The target was a hemerythrin domain-containing protein from Kitasatospora purpeofusca.

Target sequence: MNGLDGLLGELCVEHRAVEALLRQLDLVHARGEDAVADGQRLLTELSTLLDEHLTVEEQYFYPLVVHNVPAGAALADSAVHTHATVRRLLSRAMDEGLSAGDRSRCTGALLVLLRTHLRGEDEQLFPLVRAAVPAAELRRRGESLAASRPAATGAPVWGLPPGTGAVAAVRDRLTGHGGPGRQDSP

Starting binder: MSKREEREEIIREMRESVESMRRALREIEEAAKGEDGSEDSEALLRYVQQMLPTFALAVRFFEEDDE

All structures and binding changes described here came from computational prediction, not from experiment.

## Design 1: Thr54

With tyrosine in place of Thr54, on its second helix, the binder was predicted to bind far worse than the starting sequence, the first reference. Threonine had rested against target Thr116, and tyrosine also reached target Val112. Elsewhere, binder Ala58 left target Leu113, and binder Glu9 lost its salt bridge to target Arg88. The bulky ring may have shifted the binder out of place.

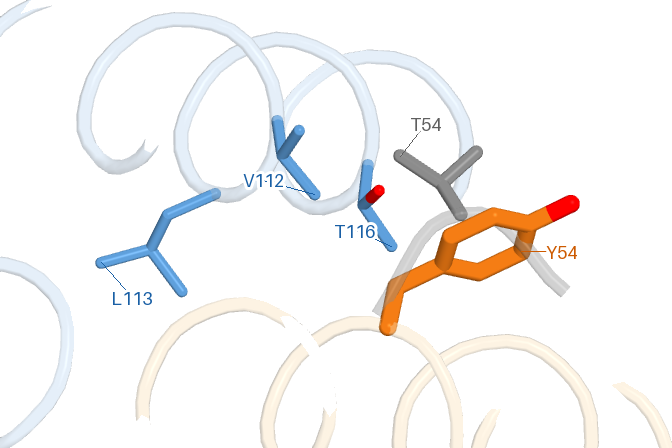
Tyrosine (orange) in place of Thr54 (gray), with target Val112, Leu113 and Thr116 (blue). In every panel, a dashed line is a polar contact in that particular model; the description keeps to bonds found in a majority of the models.

## Design 2: Ala24

Leucine in place of Ala24, on the first helix, reduced predicted binding. Both side chains lay against target Ala74 and Leu75, so the added bulk found no new partner, while nearby binder Glu27 lost touch with target Ala74. The space probably suited a small residue.

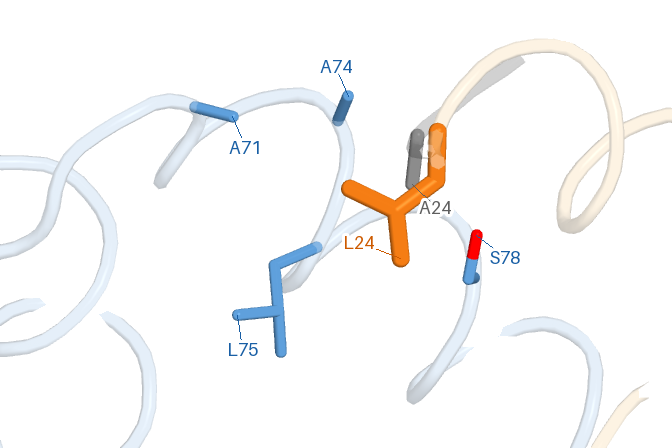
Leucine in place of Ala24, with target Ala71, Ala74, Leu75 and Ser78.

## Design 3: Phe55

Histidine in place of Phe55, on the second helix, weakened the modelled interaction. Phenylalanine had spanned target Thr82 and Leu113, whereas histidine kept only Leu113. A smaller, more polar ring seemed less able to cover this patch.

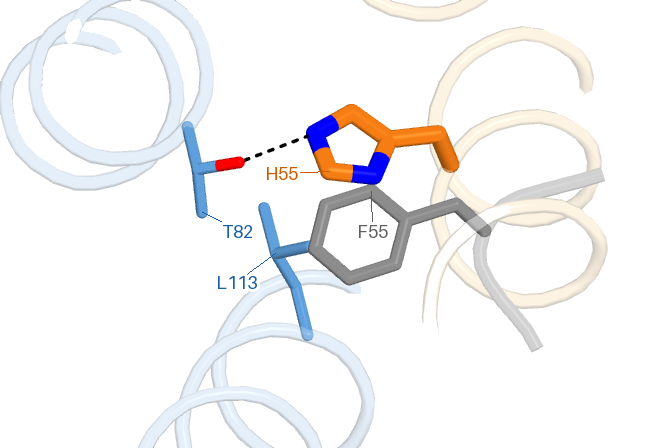
Histidine in place of Phe55, with target Thr82 and Leu113.

## Design 4: Glu27

Lysine in place of Glu27, late in the first helix, left predicted binding essentially unchanged. Either residue leaned on target Ala74, whose methyl group offers no charge to pair with. That may explain why reversing the charge mattered so little.

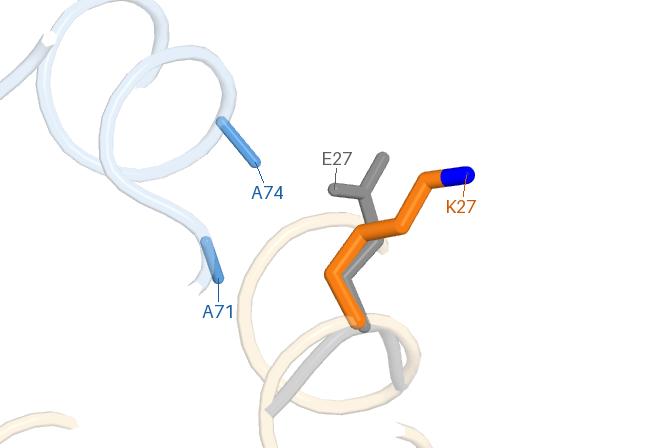
Lysine in place of Glu27, with target Ala71 and Ala74.

## Design 5: Glu16

Methionine in place of Glu16, midway along the first helix, was expected neither to help nor to hurt. It settled against target His81, which glutamate had only grazed. However, binder Ser17 lost its hydrogen bonds to target His81 and Thr85, so gains and losses may have cancelled. The starting sequence remained the reference.

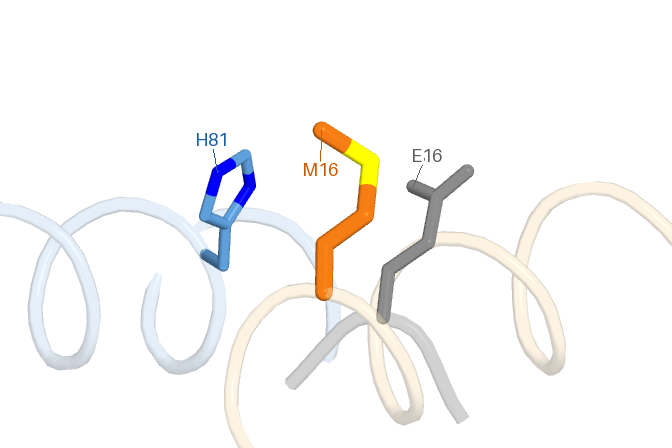
Methionine in place of Glu16, with target His81.

## Design 6: Glu13

Lysine in place of Glu13, on the first helix, made the modelled interaction much weaker. Glutamate had lain along target Arg88 and formed a salt bridge with it. Repulsion between lysine and that arginine was a plausible cause, but the new complex was too uncertain for its contacts to be read.

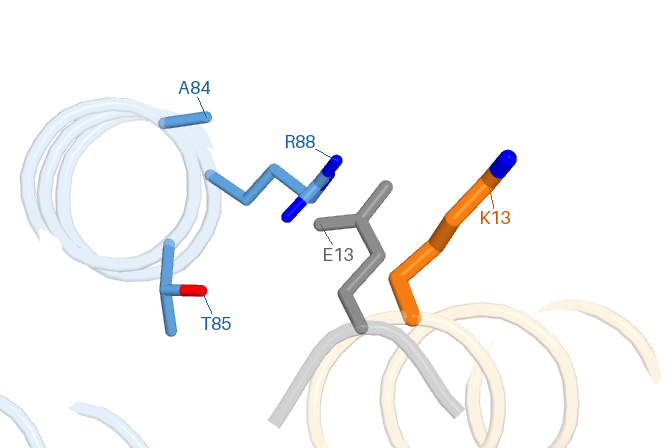
Lysine in place of Glu13, with target Ala84, Thr85 and Arg88.

## Design 7: Glu13

Phenylalanine in place of Glu13 improved predicted binding, and this design became the reference. The salt bridge disappeared, but the ring lay across target Ala84, Thr85 and Arg88, and the residue's backbone formed a hydrogen bond to Thr85. Arginine's carbon chain and flat tip make a good surface for an aromatic ring. A negative charge was therefore dispensable here, and broader packing apparently more than repaid its loss.

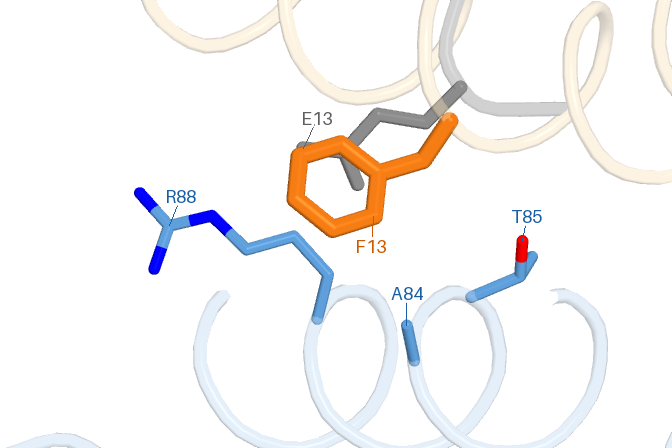
Phenylalanine in place of Glu13, with target Ala84, Thr85 and Arg88.

## Design 8: Ile10

With valine in place of Ile10, on the first helix, predicted binding fell sharply. In the reference, isoleucine touched target Leu89 and Arg92. Valine, one carbon smaller, reached only Arg92, and farther away binder Ala24 parted from target Leu75. Hydrophobic character alone seemed insufficient without the reach to meet Leu89.

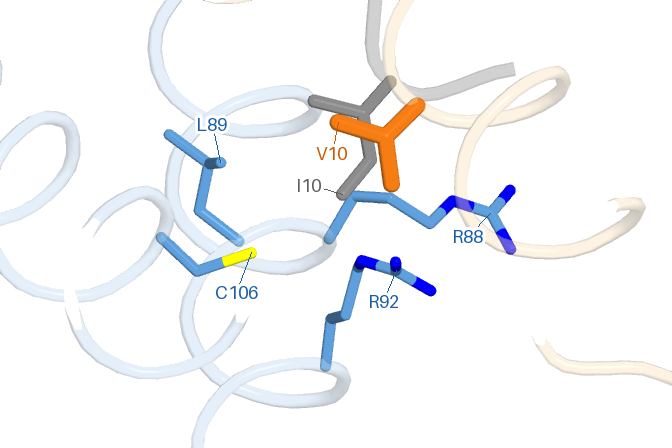
Valine in place of Ile10, with target Arg88, Leu89, Arg92 and Cys106.

## Design 9: Phe55

The design with threonine in place of Phe55 was predicted to bind worse. Like histidine, threonine held on to target Leu113 but not Thr82, and the hydrogen bonds of binder Phe13 and Ser17 were also disturbed. Both substitutions pointed to a need for a large nonpolar side chain.

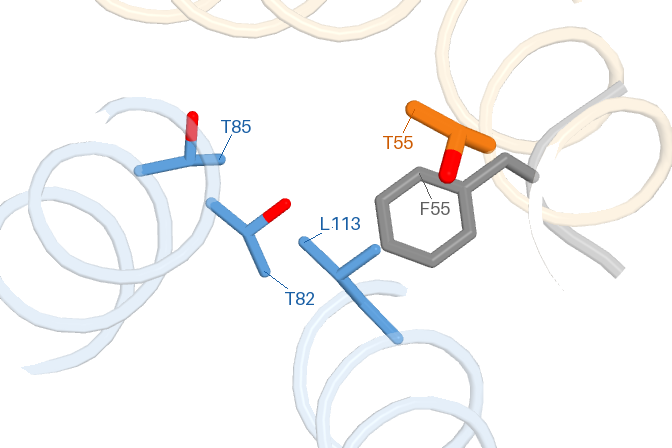
Threonine in place of Phe55, with target Thr82, Thr85 and Leu113.

## Design 10: Ile10

Aspartate in place of Ile10 was expected to hurt. It gave up the packing on target Leu89 and Arg92 for a salt bridge to target Arg88, while binder Glu9 lost its own bridge to that arginine. As with valine, missing Leu89 probably contributed, and exchanging one ion pair for another offered little in return.

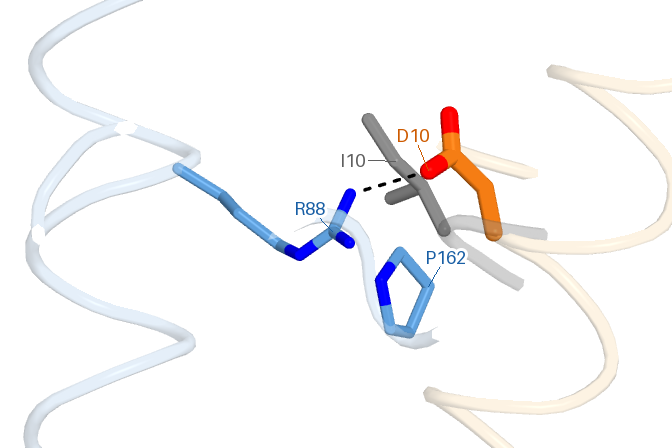
Aspartate in place of Ile10, with target Arg88 and Pro162, the old binder overlaid on the new pose.

## Design 11: Asp65

Tyrosine in place of Asp65, near the end of the second helix, reduced predicted binding. Aspartate had formed a salt bridge with target Arg105, despite lying near the like charge of target Asp102. Tyrosine still touched Arg105 but could not pair with its charge, and several contacts on the binder's first helix also dropped away. Here, unlike at position 13, a ring apparently could not make up for a lost salt bridge.

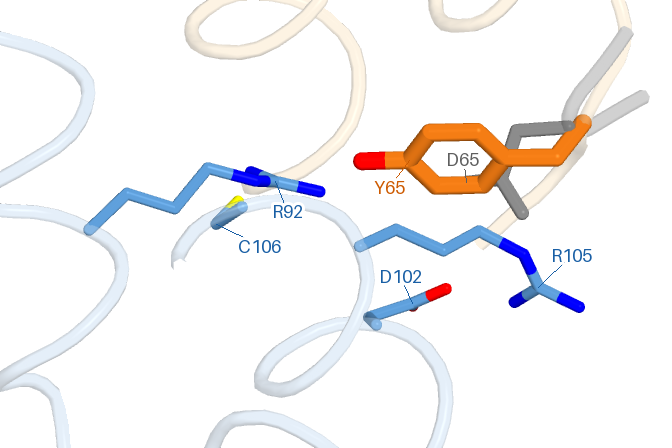
Tyrosine in place of Asp65, with target Arg92, Asp102, Arg105 and Cys106, the old binder overlaid on the new pose.

## Design 12: Phe61

Glutamine in place of Phe61, on the second helix, strengthened the modelled interaction and was carried forward with Phe13 as the new reference. Phenylalanine had rested on target Arg105, whereas glutamine made no lasting contact with the target. Other packing was lost too, including that of binder Met51 on target His117. The contacts did not explain the gain.

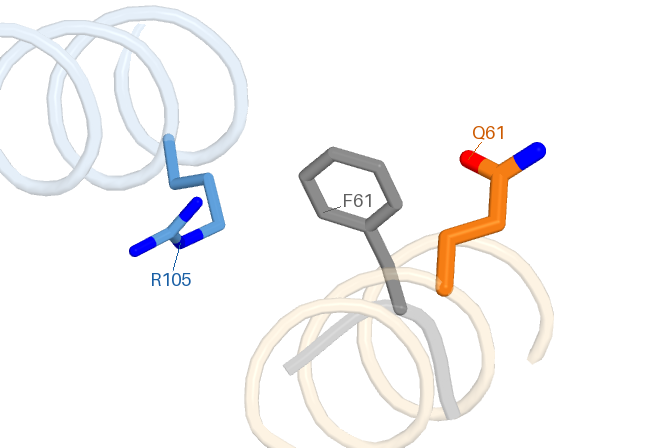
Glutamine in place of Phe61, with target Arg105.

## Design 13: Asp66

With lysine in place of Asp66, next to its C-terminus, the binder was predicted to bind worse. Aspartate had been paired with target Arg105, though close to target Asp102, and lysine scarcely brushed the arginine. As at position 65, attraction to Arg105 seemed to outweigh repulsion from Asp102.

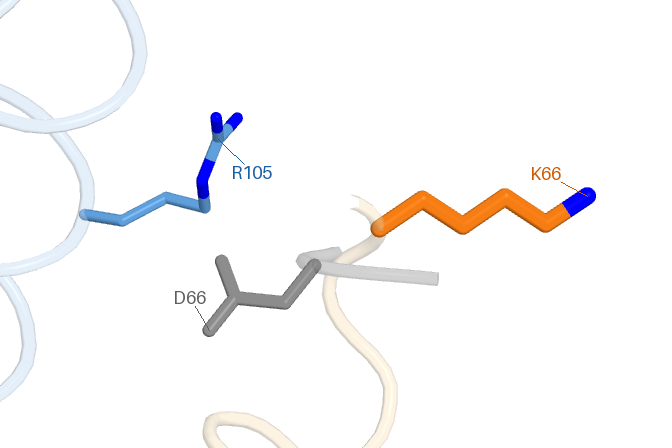
Lysine in place of Asp66, with target Arg105.

## Design 14: Gln50

Predicted binding stayed about the same with aspartate in place of Gln50, on the second helix, and the substitution was not kept. Aspartate formed a hydrogen bond to target Gln124, which glutamine had hardly reached. Such a bond may add little when water can satisfy the same polar groups.

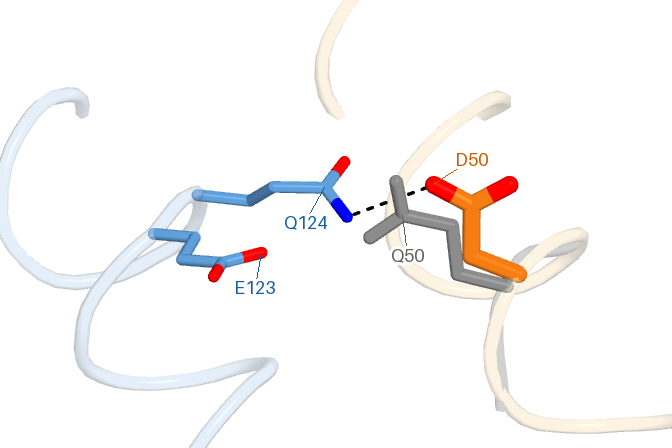
Aspartate in place of Gln50, with target Glu123 and Gln124.

## Design 15: Ser17

Alanine in place of Ser17, on the first helix, weakened the modelled interaction. Serine had formed hydrogen bonds to target Thr85 and the backbone of target His81. Alanine, lacking the hydroxyl, instead lay against His81 and bonded to target Ser78 through its backbone. These replacements apparently did not match the serine's bonds.

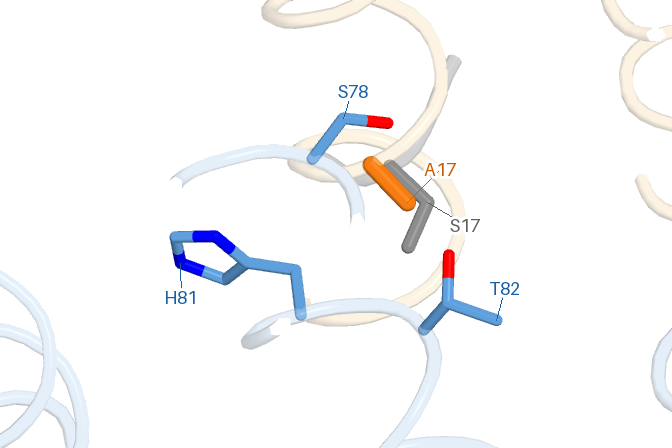
Alanine in place of Ser17, with target Ser78, His81 and Thr82, the old binder overlaid on the new pose.

## The resulting binder

The best was Design 12, with phenylalanine in place of Glu13 and glutamine in place of Phe61. It was predicted to bind better than the starting sequence, and its interface was modelled with confidence.

Final binder: MSKREEREEIIRFMRESVESMRRALREIEEAAKGEDGSEDSEALLRYVQQMLPTFALAVRQFEEDDE

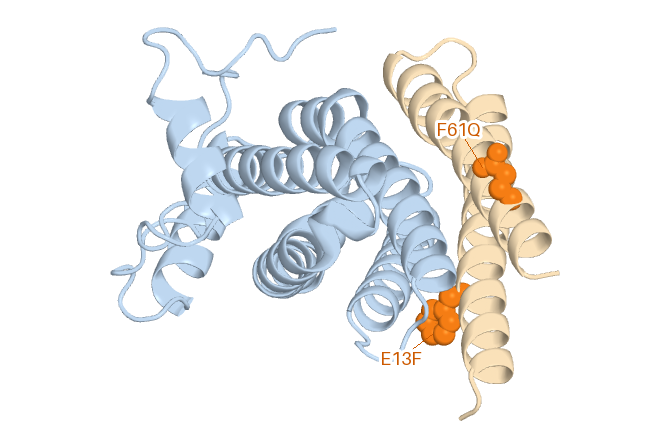
The final complex, with the target pale blue, the binder pale orange and the substituted side chains as orange spheres.

On the binder's first helix, the predictions favored isoleucine at 10 to reach target Leu89, an aromatic ring at 13 over target Ala84, Thr85 and Arg88, a hydrogen-bonding serine at 17 and a small residue at 24. On the second, they favored a compact residue at 54, a large nonpolar one at 55 spanning target Thr82 and Leu113, glutamine over phenylalanine at 61, and acidic residues at 65 and 66 near target Arg105.

Binder positions 16, 27 and 50 tolerated the substitutions tried. Binder Leu44 and Tyr47 also packed on the target, and Glu6, Glu9 and Arg23 formed salt bridges, but none was varied. The predictions argued against added bulk at 24 or 54, smaller or polar side chains at 10 or 55, and positive charges facing target Arg88 or Arg105.